# Reshaping a nanobody against a Rhodospirillales regulator

The target is a regulator from Rhodospirillales: MKILLVEDEVLIAMEQSFYLESAGHEVHGPASTSEKALILAQEVKPDLALVDIHLAQGSSGIDAARRMTALGIPCLFVTSYREEVEPTREYGVGCLPKPFSQTSLVSAVEVVSAILAGRTPTKVPDTMELFS

The starting nanobody, numbered sequentially rather than by an antibody scheme: QLQLVESGGGLVQAGGSLRLSCTASGFTDDMGWFRQGPGKEREFVASISWDGGSTYYADSVKGRFTISRDNAKNTLYLQMNSLKSEDTAVYYCAALALIDERLGITEVYWGKGTRVTVSS

The two are predicted to dock like this:
């Protein structure tokens, strides 16, 4: 899949890129703000965005996910702020908490890929929450 | 398209030292080293800010490895001292670089890796 990273922490974005490219995905970003995420989304036209709730300069990952949804781009939240997930449920397919492993990140993306294709997902990470 | 080329890998005895280099074909923002050992997940090793002012290290390498950069040569370094068998891995260079200066848009670029083998 074409995956856009919406993340302001460079090390986390490098880890996500490393894991997902190794699994055969095309990875773009990171976009460190909601505004940069929108610009990249329009240029790249990704199949999926991975979105952290808290971004640089007080920018909102929830706002980024809302904008991705308006463009028809599904979002998976990847965040340390699990208690803030409830207001995000209409703008995402689910949430994977930080910290993540290579296995949990790759499996979470495969689960979302299955859902987007109308298939039943397998190997759902224990920490992953899917929204309905 | 930014190119990253690692060098300096090889075979070394435990307790020995190696210096890895990574040359970028253009300007880079933050850079780092990652590695993957045999049968292991990929892991962070060290990172350095664009100006060299901030460095971070994985706990497993603190005190033994030193990251540095020479921006005049577009080159990142990893000095590896007191090498252990568990340091055996392919070492990858990573860089954040602008793809659109007008809009401030960046991407992460990776090298192909350089192999380090630490023998007992």
């Amino acid at each position: 899949m074409k995956i856009l990273l919406v993340e302001d922490e460079v090390l986390i974005a490098m880890e996500q890129s490393f894991y997902l490219e190794s699994a055969g995905h095309e990875v773009h970003g990171p976009a460190s703000t909601s505004e940069k995420a929108l610009i990249l989304a329009q240029e790249v036209k990704p199949d999926l965005a991975l979105v952290d709730i808290h971004l640089a300069q007080g920018s909102s990952g929830i706002d980024a996910a809302r904008r991705m949804t308006a463009l028809g781009i599904p979002c998976l939240f990847v965040t340390s702020y699990r208690e803030e997930v409830e207001p995000t449920r209409e703008y995402g397919v689910g949430c994977l908490p930080k910290p993540f492993s290579q296995t949990s990140l790759v499996s979470a993306v495969e689960v979302v890929s299955a859902i987007l294709a109308g298939r039943t997902p397998t190997k759902v990470p224990d920490t992953m929450e899917l929204f309905s | 398209q930014l190119q990253l080329v690692e060098s300096g890998g090889g075979l070394v005895q435990a307790g020995g030292s190696l210096r890895l280099s990574c040359t970028a074909s253009g300007f880079t923002d933050d850079m780092g080293w990652f590695r993957q050992g045999p049968g292991k997940e990929r892991e962070f090793v060290a990172s350095i800010s664009w100006d060299g002012g901030s460095t971070y290290y994985a706990d497993s390498v603190k005190g033994r490895f030193t990251i540095s950069r020479d921006n005049a040569k577009n080159t990142l370094y990893l000095q590896m001292n007191s090498l252990k068998s568990e340091d055996t891995a392919v070492y990858y260079c990573a860089a954040l670089a602008l793809i659109d200066e007008r809009l401030g848009i960046t991407e992460v670029y990776w090298g192909k890796g350089t192999r380090v083998t630490v023998s007992s």

All structures and effects described here are computed predictions, and real binding may differ.

## The long binding loop

Q: Is the binder with L103E and T106E better, worse or tied with the start?

A: Predicted to be far better. Binder E103 rests against target I39, as the leucine did. E106 gives up threonine's hydrogen bond to the target's P30 backbone and only grazes G29 and P30. Elsewhere, binder G104 gains a backbone hydrogen bond to target K36, and binder R42 packs against target Q102. The loop may settle more favorably, though neither swap can claim sole credit. This design becomes the template, the running best on which swaps are made.

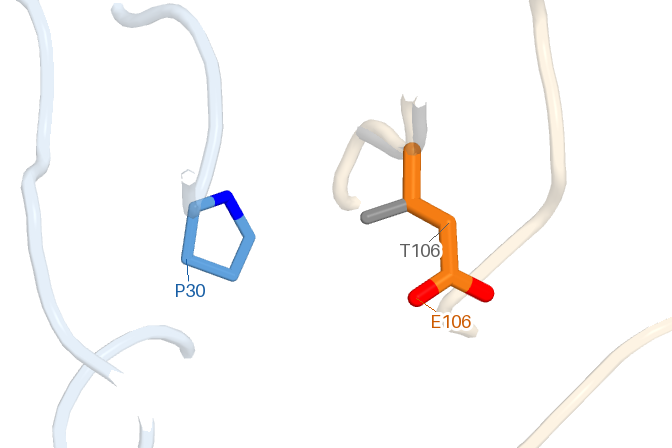
T106E beside target P30, with the old side chain gray, the new one orange and the target blue. The close-ups each come from a single predicted structure, whose polar contacts are dashed; a bond that most other predictions lack is treated as absent in the text.

Q: How does E107Q alter the way the binder recognizes the target?

A: Predicted recognition improves. The glutamate touched and hydrogen-bonded to target H28, whereas glutamine bonds to the backbone of target V27 and G29. An amide can donate hydrogen bonds as well as accept them, which probably suits this stretch of backbone. Q107 joins the template.

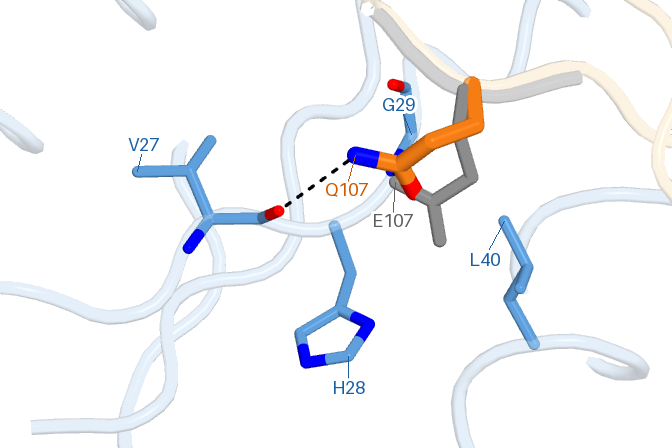
E107Q with target V27, H28, G29 and L40.

Q: What do G104E and I105Y mean for target engagement?

A: Much weaker engagement is expected. Position 104 loses its backbone bond to target K36, and Y105 leaves target K36 and I39 to lie against L40 and E43. Binder E103 also loses target I39, and Q107 its bond to target G29. Losing glycine's flexibility or adding a bulky ring may displace the loop. The template stays.

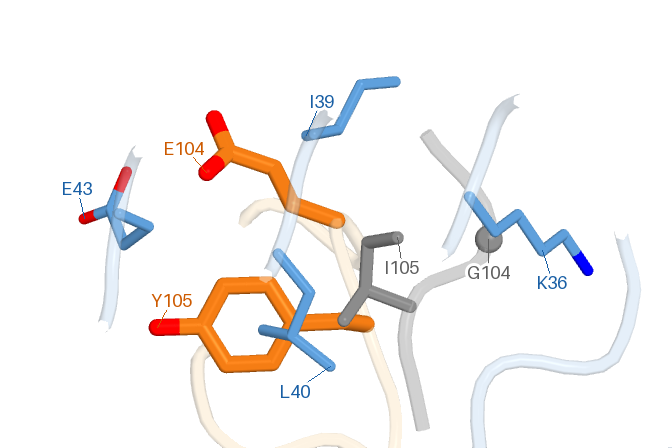
G104E and I105Y with target K36, I39, L40 and E43.

Q: Would E103Y and V108I hurt how this binder sticks to the target?

A: No, they are predicted to help. Y103 keeps the contact with target I39. I108 retains valine's packing against target M14 and S17 and its backbone pairing with G29, while also reaching A13 and P30. The extra carbon plausibly fills spare room, although the tyrosine may contribute too. Both enter the template.

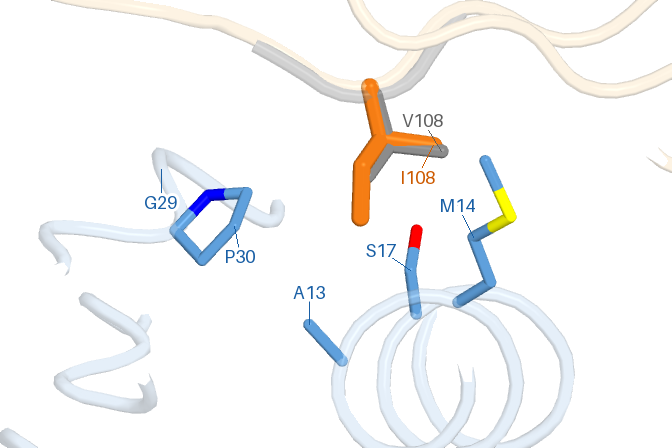
V108I among target A13, M14, S17, G29 and P30.

## Around target M14 and P30

Q: Is the design with L96I and I108L better, worse or a tie?

A: Far worse, by prediction. I96 still meets target V10 and P30, and L108 keeps most of isoleucine's contacts but loses target S17. Both swaps merely move a branch, so side-chain shape seems to matter, though the small contact change hardly explains so large a drop. Neither is kept.

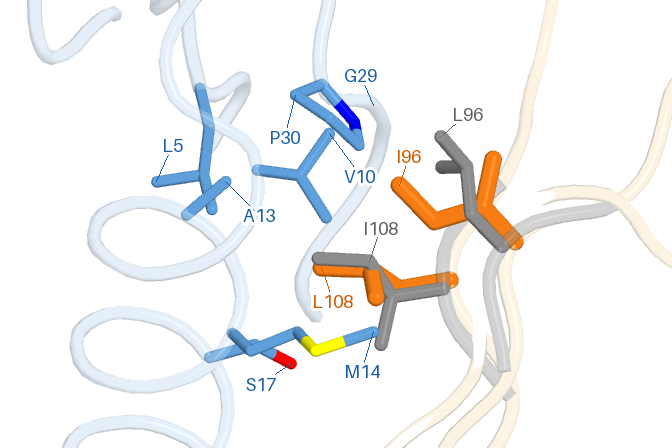
L96I and I108L near target V10, A13, M14, S17 and P30.

Q: How do L96F, I105L and E106L affect recognition?

A: Modelled recognition worsens sharply. In the template, L96 sits against target V10 and P30, I105 spans target K36, I39 and L40, and E106 skims the surface. The new design cannot be placed reliably on the target, so its contacts offer no explanation. It is set aside.

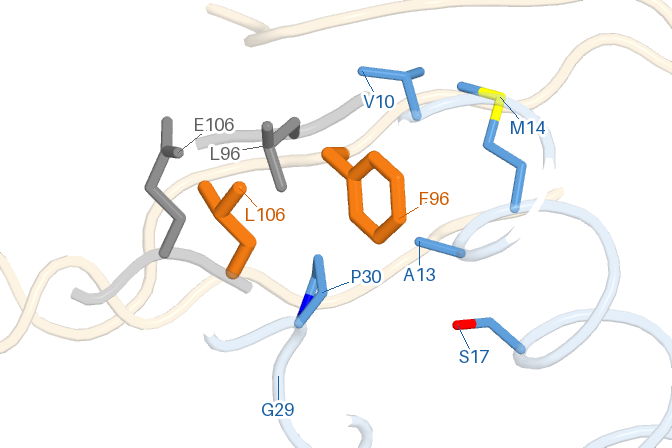
L96F and E106L with target V10, M14, G29 and P30.

Q: What happens to engagement with D30L and G104F?

A: It is predicted to weaken greatly. L30 packs against target M14, which the aspartate only brushed, and F104 preserves the backbone bond to target K36. The losses lie farther off: binder F34 leaves target E15, binder E41 loses its bond to target T103, and binder W110 stops packing against target S17. The whole binder may shift, with either swap responsible. Both are dropped.

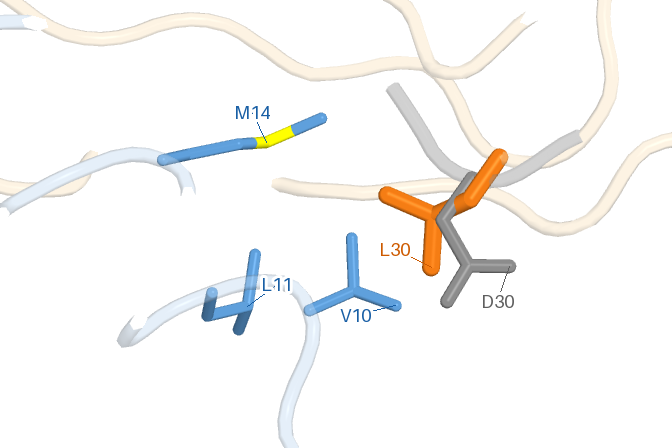
D30L beside target V10, L11 and M14.

Q: Would I108F hurt the binder's hold?

A: Yes, it is predicted to hurt badly. The ring reaches target V10 but loses S17, and neighboring binder Q107 loses its bonds to the backbone of target V27 and G29. Phenylalanine is probably too large to fit without disturbing that neighbor. I108 stays.

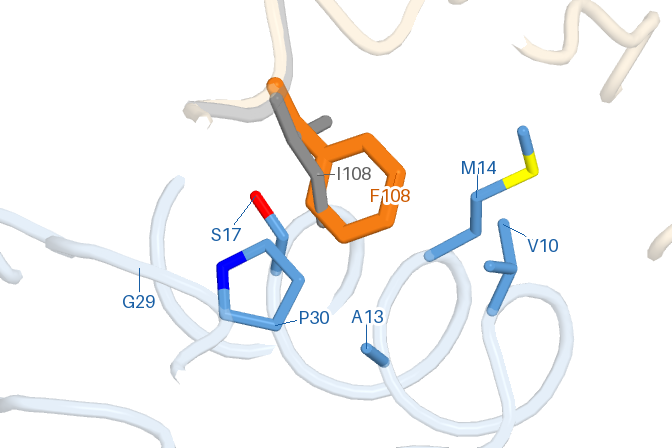
I108F among target V10, A13, M14, S17, G29 and P30.

## The flanks of the site

Q: Better, worse or tie: where does I105L with Q107R fall?

A: A predicted tie. L105 keeps target K36 but lets go of I39 and L40, while R107 bonds to the backbone of target V27 but not G29. The contacts thin out at no evident cost, so they do not explain the result. The template is unchanged.

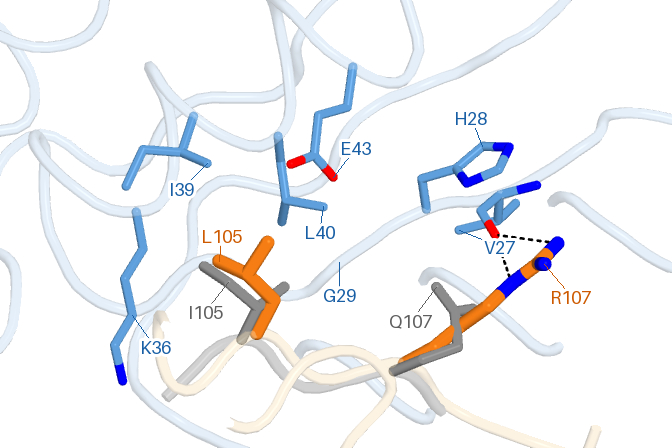
I105L and Q107R with target V27, G29, K36, I39 and L40.

Q: How does D30E alter recognition?

A: Computed recognition is about the same. Aspartate only skims target V10 and M14, and the longer glutamate settles against V10 with the same charge. That contact seems to add little, and D30 remains.

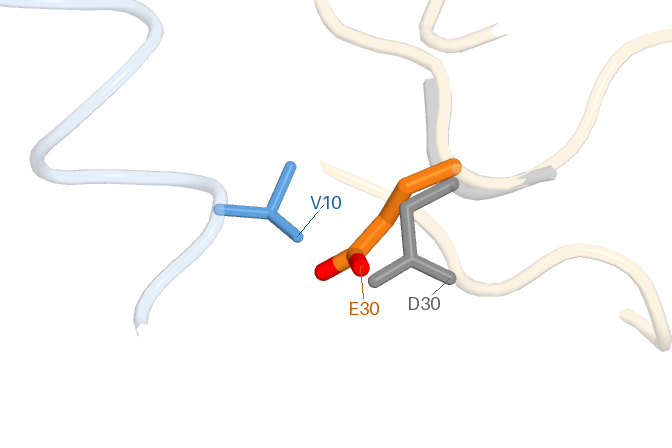
D30E beside target V10.

## Along the target helix bearing M14

Q: What is the consequence of A94Q for engagement?

A: Much weaker engagement is predicted. Like alanine, glutamine touches target M14, and it even adds a hydrogen bond to that residue's backbone. The bond probably cannot repay the cost of fitting a larger, polar group against a hydrophobic surface. A94 stays.

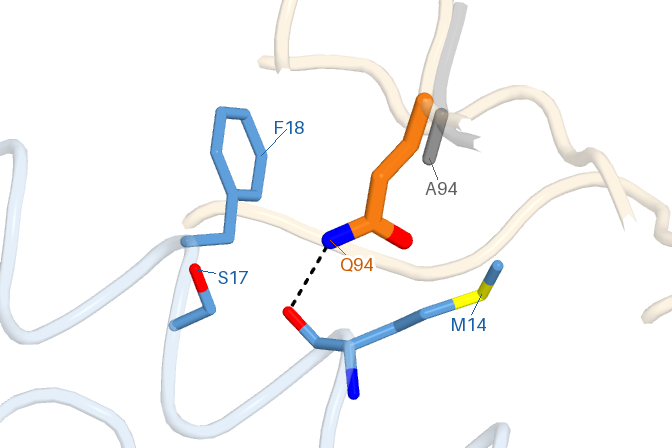
A94Q with target M14, S17 and F18.

Q: Would L96F and E106F hurt binding?

A: Yes, severely, according to the prediction. No trustworthy arrangement emerges to compare with L96's packing against target V10 and P30 or E106's glancing contacts. Both designs containing L96F behave this way, which suggests crowding by the ring, but neither isolates that swap. The template stands.

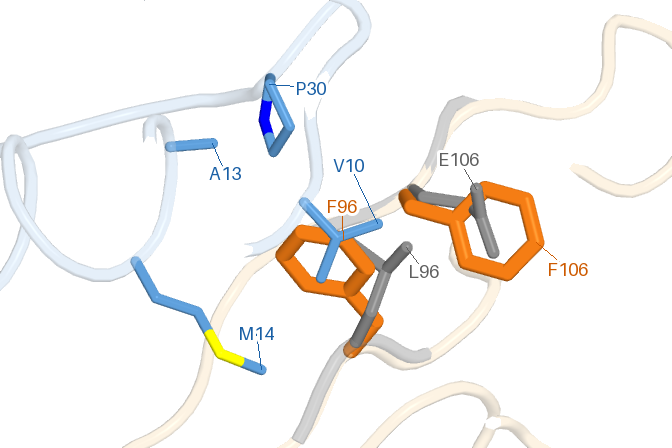
L96F and E106F with target V10, A13, M14 and P30.

Q: Does I108N rate as better, worse or a tie?

A: Predicted to be far worse. Asparagine keeps target M14, S17 and the G29 backbone pairing, but trades packing against A13 and P30 for a hydrogen bond to A13's backbone. Other contacts come and go, with binder W110 no longer packing against target S17. Since asparagine is not bulky, its polarity is the likelier problem. I108 is retained.

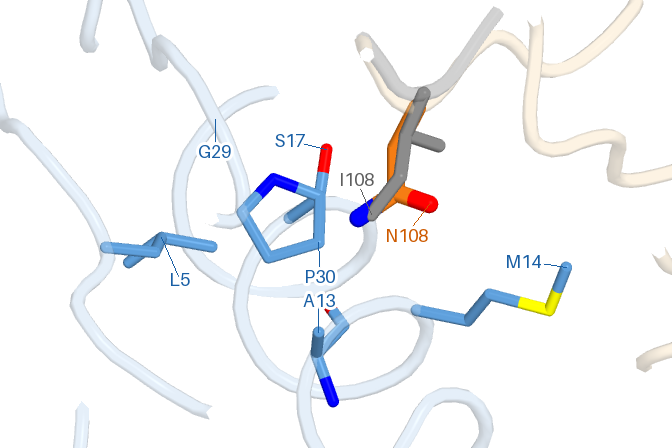
I108N among target A13, M14, S17, G29 and P30.

## The binder's loops

Q: How do G104Q, E106Y and I108Y change recognition?

A: Recognition is expected to worsen greatly. The binder has no dependable placement, so the fate of G104's bond to target K36 and I108's packing around target M14 is unknown. Crowding at 108 would fit the phenylalanine result, but all three swaps add bulk. None is kept.

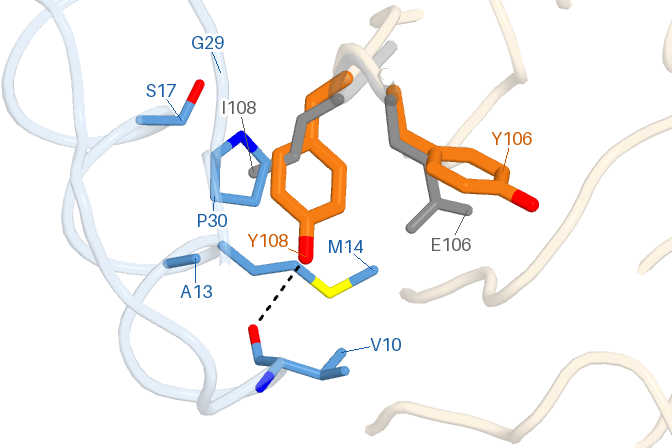
E106Y and I108Y with target A13, M14, S17, G29 and P30.

Q: What do D29L, R102E and I105L do to engagement?

A: Stronger engagement is predicted. Binder positions 29 and 102 make no lasting target contact before or after, and L105 covers target K36, I39 and L40 just as isoleucine did. The contacts do not explain the gain, which might arise indirectly through loop shape. All three swaps enter the template.

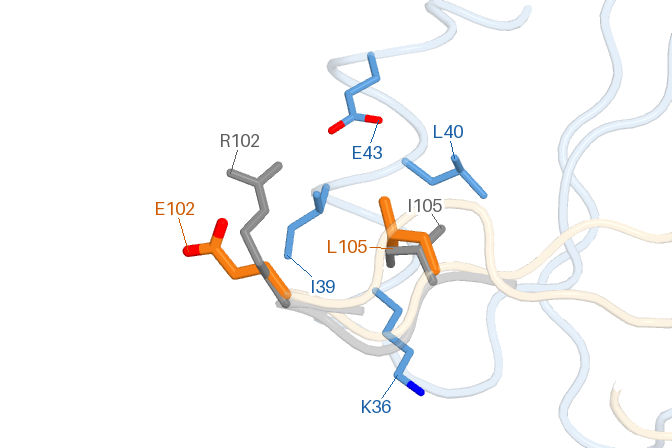
I105L and R102E with target K36, I39, L40 and E43.

## The interface as a whole

The best design carries D29L, R102E, L103Y, I105L, T106E, E107Q and V108I, and is predicted to be far better than the start, with a confidently modelled interface.

Its sequence: QLQLVESGGGLVQAGGSLRLSCTASGFTLDMGWFRQGPGKEREFVASISWDGGSTYYADSVKGRFTISRDNAKNTLYLQMNSLKSEDTAVYYCAALALIDEEYGLEQIYWGKGTRVTVSS

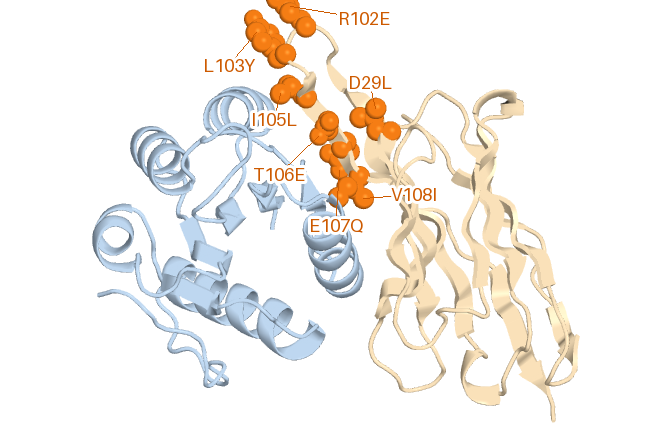
The final complex, with the target pale blue, the binder pale orange and side chains that differ from the start as orange spheres.

The predictions favor hydrophobic cover for the target helix around M14 and F18, supplied by binder F34, F44, Y92, A94, L96, I108 and W110. Binder E41 and R42 add hydrogen bonds to target T103 and Q102. Of these binder positions, only 94, 96 and 108 are tested by swaps.

Position 108 appears to want a compact, beta-branched hydrophobic side chain, with isoleucine in the best design. Small alanine is favored at 94, leucine at 96, and glutamine at 107 for bonding to the target backbone. Against target K36, I39 and L40, the favored designs keep glycine at 104 and isoleucine or leucine at 105, while 103 reaches I39 with quite different side chains.

The predictions argue against phenylalanine or asparagine at 108 and glutamine at 94, even where a new hydrogen bond forms. Less certainly, because the swaps come in groups, they also discourage replacing L96 or G104, or placing large hydrophobic residues at 106.